A nanobody against a DUF3227 domain-containing protein

The target, a DUF3227 domain-containing protein from a Candidatus Bathyarchaeota archaeon, or possibly one domain of it, has the sequence: MNDNKNKQSFKLSEEELEKEFNNLLLEALDDSLSALGASIKEALYFHLEKLFSVKKETICNDPEKLSDGLAKIFGLGSKFIEKMIIDFVINRTGCKLSSDFQKQSFAESIQQIKRIFIMNRIAR

The binder, a nanobody (VHH), starts from the sequence: QVQLQESGGGLVQAGGSLRLSCVASGRTYRLDFAVWFRQAPGKERKFVAAIFGGVTLYAESVKGRFTISRDNAKNTVHLQMNSLKPEDTAVYYCHSVDIPRLEQYWGKGTQVTVSS

The two are predicted to dock like this:
């Protein structure tokens, strides 16, 4: 609401970009889970909210907690969902990670993509 | 009371094919999310392939050779394994989750042995 700015020269703060990235991550999670249908997706969000005492809108603010919750619900199958999320985020941000990123944890991968996302947008 | 049952394993020569099946039985439970894992002797279980609604994913070591699919009418998931290699020798496990009930299901596994 403070758009008295020049059309080409305004920038988002690092805090605003981080919030934008966390919203993108939530979108990635929601898209990845939608293949299960709406009822199953809502049940999963209920379990994640209960596990971490947070609302759906903030589940993705802590990628380590998200990964842990997915593992508690899906067991070893959580790795599949994590890959879908990372693929979505890479596709939307244009970030290029090396193929050996699979040696990193989910949280490490997400944090690396977030830093690249923010850095690219601060630079331009 | 949901049980997963794998079938279709066996002994096959390198270059051959096998088709694994995983069926869910017991109370009504739709097999919409299924993951195949495999475990070679003395090693950890490793991801092979997953089907998640209409989306499929494969381990790099099996891409192009294995195909996961689902038959909704029979509540069955298949793993078509072509161009088998001795490195594919393992017990293959089917895994799924009933998310509303927060229950995880594993089959007992089916042995696949690929001879040289």
């Amino acid at each position: 609401m403070n758009d008295n700015k020049n059309k080409q020269s305004f920038k988002l703060s690092e805090e605003e970009l981080e919030k934008e990235f966390n919203n993108l991550l939530l979108e990635a999670l929601d898209d990845s889970l939608s293949a299960l249908g709406a009822s199953i997706k809502e049940a999963l969000y209920f379990h994640l909210e209960k596990l971490f005492s947070v609302k759906k809108e903030t589940i993705c603010n802590d990628p380590e907690k998200l990964s842990d919750g997915l593992a508690k619900i899906f067991g070893l199958g959580s790795k599949f969902i994590e890959k879908m999320i990372i693929d979505f985020v890479i596709n939307r941000t244009g970030c290029k990670l090396s193929s050996d990123f699979q040696k990193q944890s989910f949280a490490e991968s997400i944090q690396q993509i977030k830093r690249i996302f923010i850095m690219n947008r601060i630079a331009r | 009371q949901v049980q997963l049952q794998e079938s279709g394993g066996g002994l096959v020569q390198a270059g051959g094919s096998l088709r694994l099946s995983c069926v869910a039985s017991g109370r009504t439970y739709r097999l919409d999310f299924a993951v195949w894992f495999r475990q070679a002797p003395g090693k950890e279980r490793k991801f092979v392939a997953a089907i998640f609604g209409g989306v499929t994913l494969y381990a790099e070591s099996v891409k192009g050779r294995f195909t996961i699919s689902r038959d909704n009418a029979k509540n069955t998931v298949h793993l078509q394994m072509n161009s088998l290699k001795p490195e594919d020798t393992a017990v293959y496990y089917c895994h799924s989750v009933d998310i509303p009930r927060l229950e995880q299901y594993w089959g007992k596994g089916t042995q696949v042995t690929v001879s040289s």

The site is mostly helical. One part runs from the target's Asp31 to His47 and includes Ala35, Leu36, Ile40, Ala43 and Leu44. The other runs from Ala71 to Met84 and includes Ile73, Phe74, Leu76 and Phe80. Numbering is sequential along each chain and follows no antibody scheme.

Nothing here has been measured: the structures and all effects on binding are computed. Each design makes an edit to the template, the best binder so far, and is compared with it. The first template is the starting nanobody, which cannot be placed on the target with confidence, so its contacts are unknown.

The first design makes the edit Ile99Thr in the binder's CDR3. This is predicted to diminish binding, and the pose remains uncertain. Threonine keeps the branch at the beta carbon but is smaller and carries a hydroxyl, so the loss of nonpolar surface may be the cost.

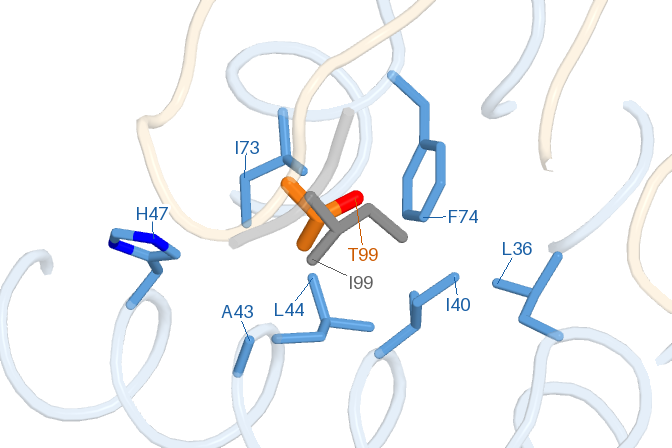
Ile99Thr near the target's Ile40, Leu44 and Phe74, with the old side chain gray, the new one orange and target residues blue. Throughout, dashed lines are the polar contacts of just the one model drawn; the text counts only contacts that most of the models share.

Ile99Leu replaces the same isoleucine with its isomer. The design comes out behind in the prediction, again without a reliable pose. Size and hydrophobicity hardly change when the branch moves one carbon outward, which suggests that shape matters here.

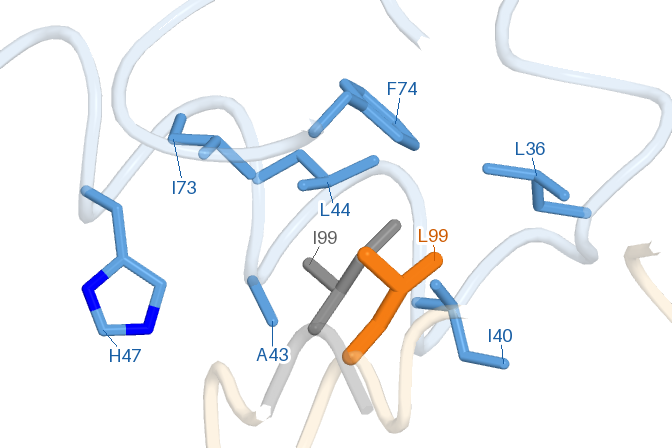
Ile99Leu, with the target's Leu36, Ile40, Leu44 and Phe74.

In CDR1, Phe33Arg exchanges an aromatic ring for a long, positively charged side chain. The edit is predicted to be damaging. No contacts can be assigned, although a charge would be costly if this position had to lie against nonpolar surface.

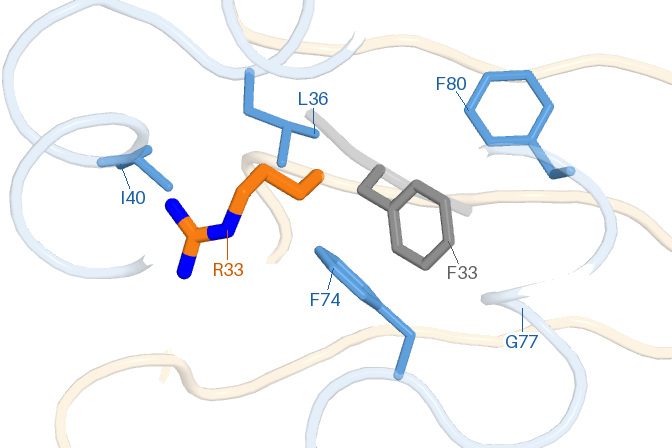
Phe33Arg beside the target's Phe74, Gly77 and Phe80.

Leu102Val shortens a CDR3 side chain whose partners are unknown. The prediction puts this design behind the template and leaves its placement unsettled. Valine is still hydrophobic, so its shorter reach is a possible cause.

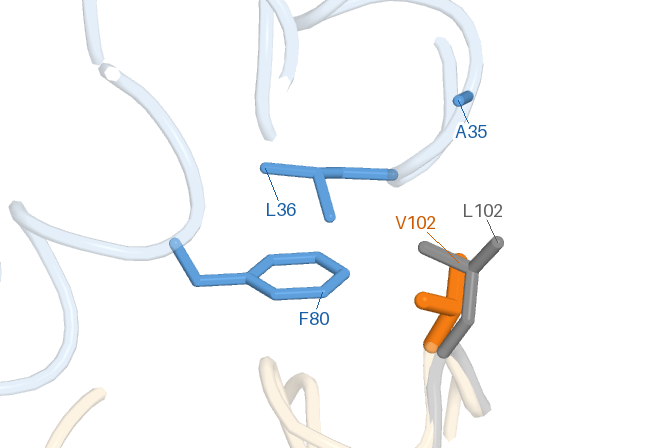
Leu102Val, with the old binder laid onto the new pose and the target's Ala35, Leu36 and Phe80 drawn.

Leu102Tyr puts a large aromatic residue at the same position. It is predicted to be tolerated, with about no change, and the template keeps leucine. This design does have an interpretable pose, in which Tyr102 rests against the target's His47 and Ile73. There appears to be room for a ring, but no clear reward for it.

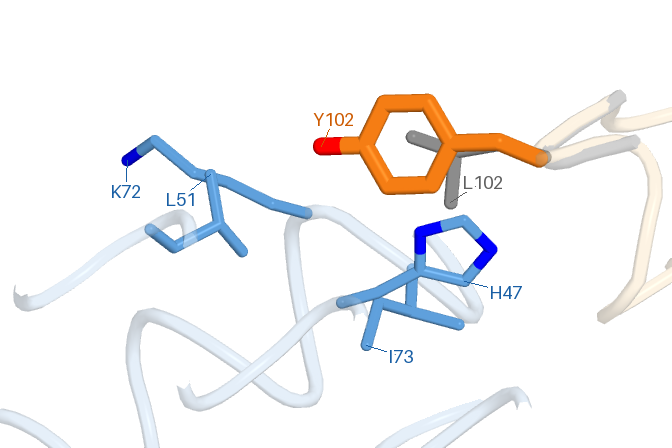
Leu102Tyr next to the target's His47, Leu51, Lys72 and Ile73.

Val97Tyr, also in CDR3, replaces a compact side chain with a much larger one. Binding is predicted to diminish. The ring could be too bulky for its surroundings, but there is no dependable pose against which to check that idea.

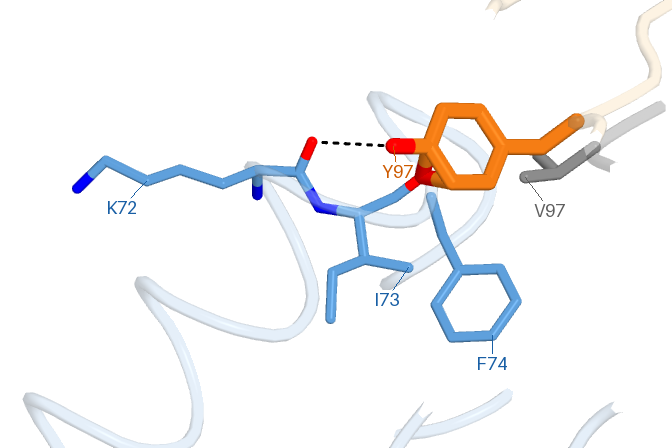
Val97Tyr and the target's Lys72, Ile73 and Phe74.

In CDR2, Leu57Ile moves the branch of an aliphatic side chain closer to the backbone. The design comes out about level in the prediction and is not carried forward. Its contacts are unresolved, and the result suggests only that either isomer serves in this template.

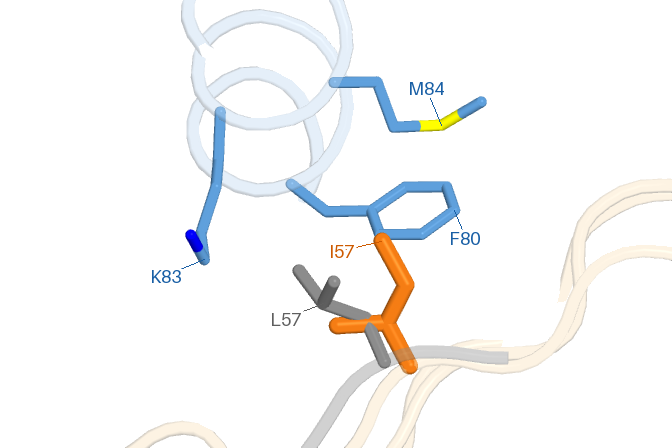
Leu57Ile with the target's Phe80, Lys83 and Met84.

Ile99Ala cuts the CDR3 isoleucine back to a methyl group. This is predicted to be damaging, and the binder still finds no definite position. As with threonine, lost hydrophobic bulk is a plausible reason.

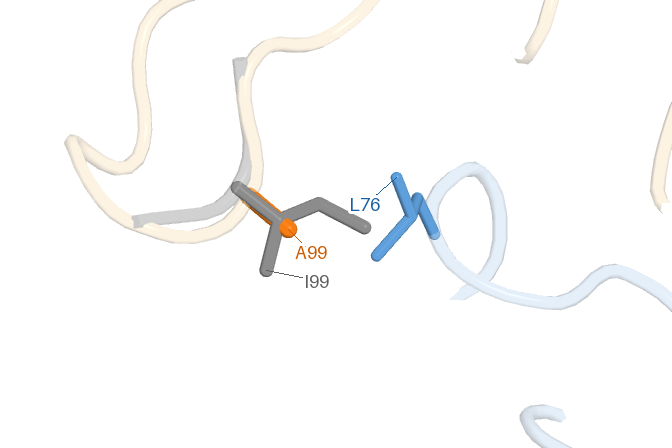
Ile99Ala, with the old binder laid onto the new pose and the target's Leu76 drawn.

One residue along, Pro100Glu replaces a rigid ring with a flexible acidic side chain. The design falls behind in the prediction. The edit both loosens the CDR3 backbone and adds a charge, and without a trustworthy pose the two effects cannot be separated.

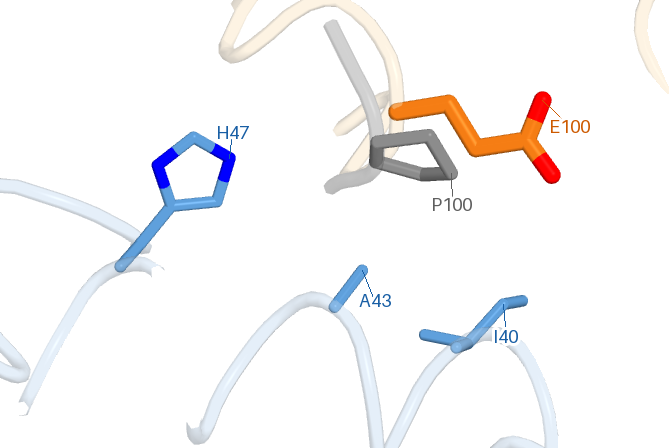
Pro100Glu near the target's Ile40, Ala43 and His47.

Ile99Phe makes position 99 larger and aromatic. It is predicted to diminish binding, with the pose still in doubt. Since smaller residues and an isomer also lose ground, the position seems to need a particular shape as well as hydrophobicity.

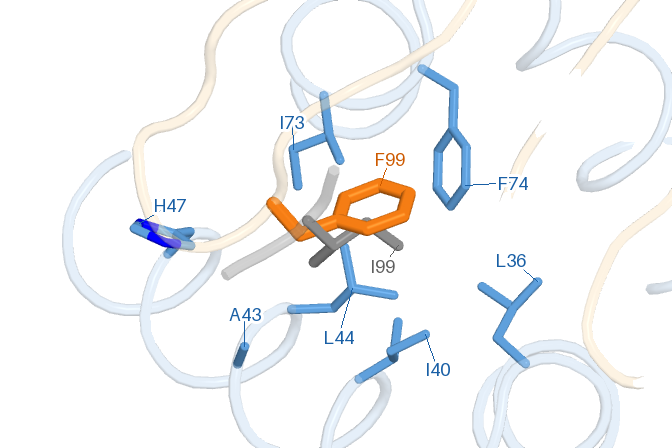
Ile99Phe among the target's Leu36, Ile40, Leu44, Ile73 and Phe74.

Ile99Pro places a second proline directly before the binder's Pro100. The prediction favors the template and gives no firm contacts. Proline removes a backbone NH, restricts the loop and lacks the reach of isoleucine, any of which could contribute.

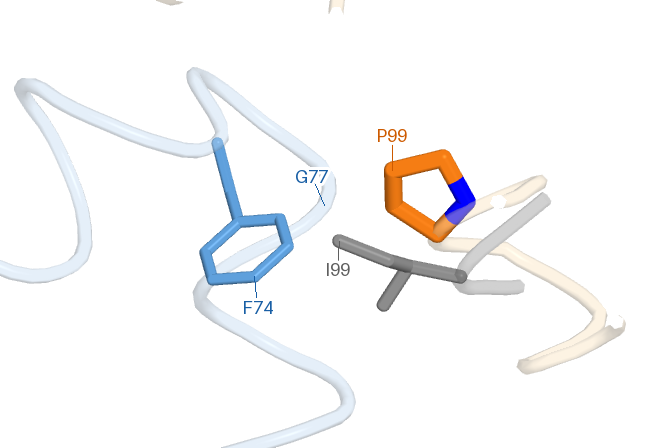
Ile99Pro, with the old binder laid onto the new pose, near the target's Phe74 and Gly77.

Gly53Ile adds a branched side chain to CDR2 where there was none. The edit is predicted to be damaging, and the pose stays ambiguous. Glycine can adopt backbone angles that isoleucine cannot, so strain or crowding may be responsible.

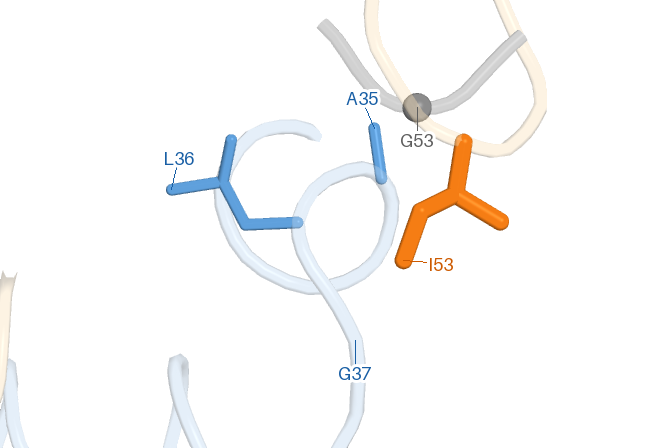
Gly53Ile beside the target's Ala35, Leu36 and Gly37.

Leu102Asn substitutes a polar amide for the CDR3 leucine. This design comes out behind in the prediction and has no secure placement. Taken with valine and tyrosine, it suggests that position 102 prefers a fairly large side chain with a good deal of nonpolar surface.

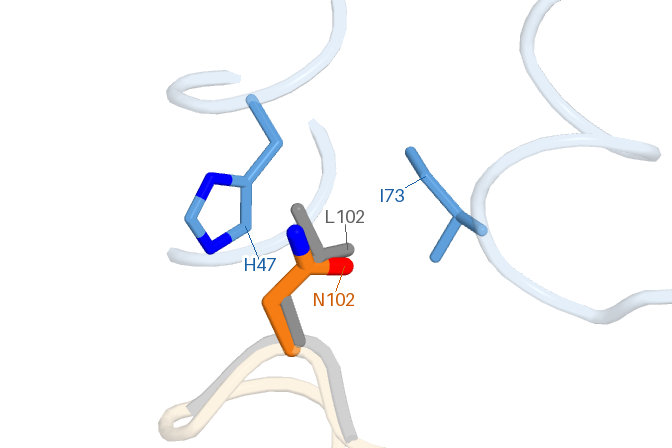
Leu102Asn with the target's His47 and Ile73.

Phe52Leu trades an aromatic ring in CDR2, whose contacts are unknown, for a smaller aliphatic group. It is predicted to boost binding greatly, and the design becomes the template. The binder now has a well-defined pose, with Leu52 against the target's Ala35, Leu36, Phe80 and Met84. Leucine probably fits this nonpolar patch in a way the broad, rigid ring cannot, allowing the rest of the binder to settle.

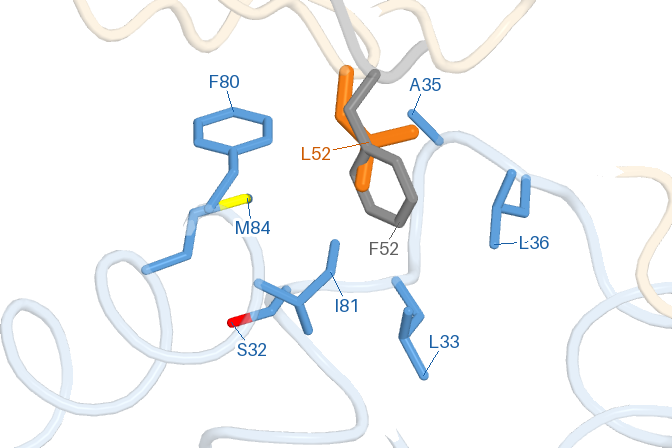
Phe52Leu near the target's Ala35, Leu36, Phe80 and Met84.

Ile99Val removes a single carbon from position 99. In the new template, Ile99 lies among the target's Ile40, Ala43, Leu44, Ile73 and Phe74, and its backbone forms a hydrogen bond with the target's His47. The design comes out far behind in the prediction. Val99 keeps all the same partners and the hydrogen bond, so the contacts alone do not explain the loss. Looser filling of a hydrophobic pocket is a reasonable inference, in keeping with the apparent need for isoleucine's shape.

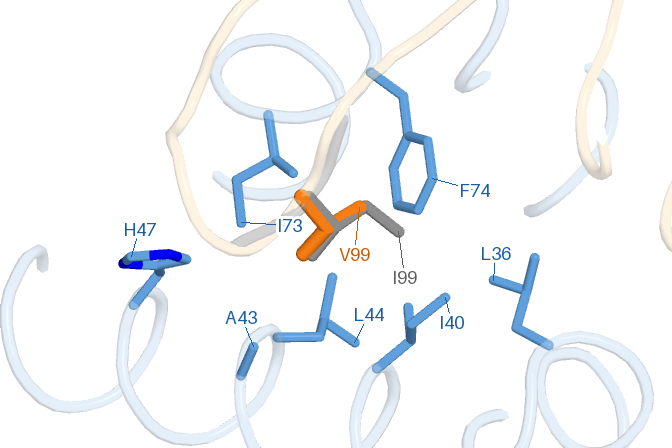
Ile99Val with the target's Ile40, Ala43, Leu44, His47, Ile73 and Phe74.

Val55Arg introduces a positive charge in CDR2, where valine touches the target's Phe80 and Met84. The edit is predicted to be advantageous and joins Leu52 in the template. Arg55 forms a salt bridge with the target's Asp31 and still lies against Met84, although it gives up Phe80, and the binder's Leu52 loses touch with Met84. The charge pair probably outweighs these losses. Arginine suits the border of a nonpolar patch because its hydrocarbon stem can cover the patch while its tip reaches an acid.

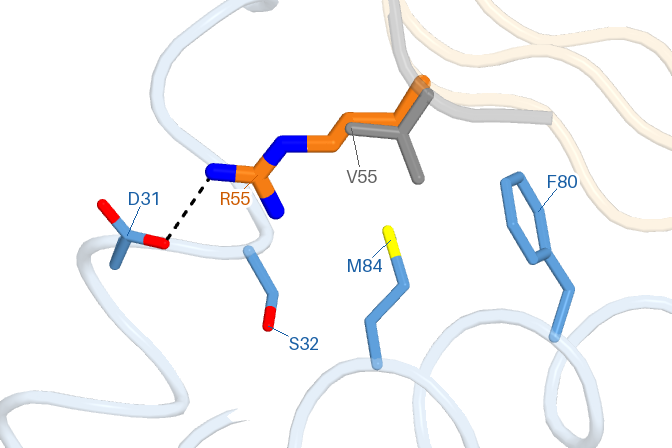
Val55Arg and the target's Asp31, Ser32, Phe80 and Met84.

Leu52Phe restores the original ring, now alongside Arg55, in place of a leucine that contacts the target's Ala35, Leu36 and Phe80. This is predicted to be severely damaging. Phe52 keeps those partners and adds the target's Ser32, Leu33, Phe74, Ile81 and Met84, while Arg55 gains Ala35. In CDR3, however, Ile99 and Pro100 both lose the target's Ala43. The ring may wedge into the site and disturb the seating of the other loop, a reminder that more contacts need not mean a better fit.

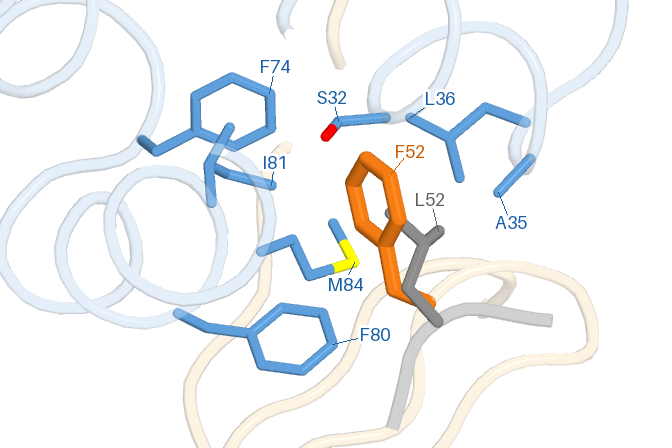
Leu52Phe among the target's Ala35, Leu36, Phe74, Phe80, Ile81 and Met84.

Leu52Ala shrinks the same leucine, with its contacts to Ala35, Leu36 and Phe80, to a methyl group. Binding is predicted to diminish, though less sharply than with phenylalanine, and leucine stays. Ala52 reaches only the target's Phe80. The binder's Phe33 picks up the target's Leu36 and Arg55 picks up Ala35, while Pro100 loses Ala43. The neighbors seem to compensate only partly for an underfilled patch.

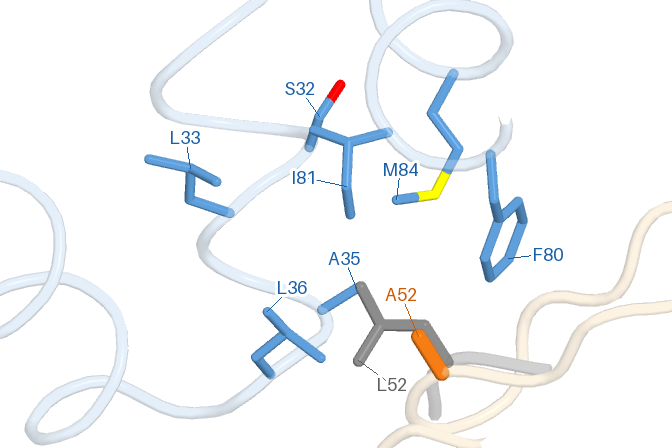
Leu52Ala with the target's Ala35, Leu36 and Phe80.

The best design overall carries Phe52Leu and Val55Arg, has a confidently modelled interface, and comes out far ahead of the starting nanobody in the prediction. Its sequence is: QVQLQESGGGLVQAGGSLRLSCVASGRTYRLDFAVWFRQAPGKERKFVAAILGGRTLYAESVKGRFTISRDNAKNTVHLQMNSLKPEDTAVYYCHSVDIPRLEQYWGKGTQVTVSS

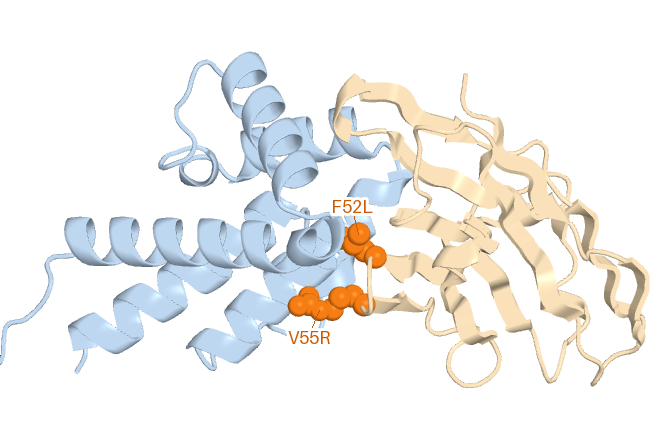
The whole final complex, with the target pale blue, the binder pale orange and the side chains that differ from the start as orange spheres.

On this target, the predictions favor closely fitted hydrophobic side chains, with polar bonds alongside them. In CDR2, they favor a medium-sized aliphatic residue at position 52, where leucine meets the target's Ala35, Leu36 and Phe80, and arginine at 55 to pair with the target's Asp31. The binder's Leu57 covers Phe80 and Lys83, and isoleucine did about as well in the starting template.

In CDR3, the predictions favor isoleucine at 99 over every alternative tried. It sits among the target's Leu36, Ile40, Ala43, Leu44, Ile73 and Phe74, and its backbone, like that of Pro100, hydrogen bonds to the target's His47. They also favor a compact Val97 against Phe74, and leucine or tyrosine at 102 against His47 and Ile73. In CDR1, Phe33 meets the target's Phe74, Gly77 and Phe80.

Several unedited binder residues complete the modelled interface, though their importance is untested. Phe37 and Trp106 of the framework flank the target's Leu76, Ala50 touches Phe80, and His95 and Gln104 hydrogen bond to the target's backbone at Phe74 and Lys72 respectively.

The predictions argue most strongly against phenylalanine at 52 and valine at 99, and also against alanine at 52. With less structural support, because those poses are uncertain, they disfavor arginine at 33, isoleucine at 53, tyrosine at 97, glutamate at 100, and valine or asparagine at 102.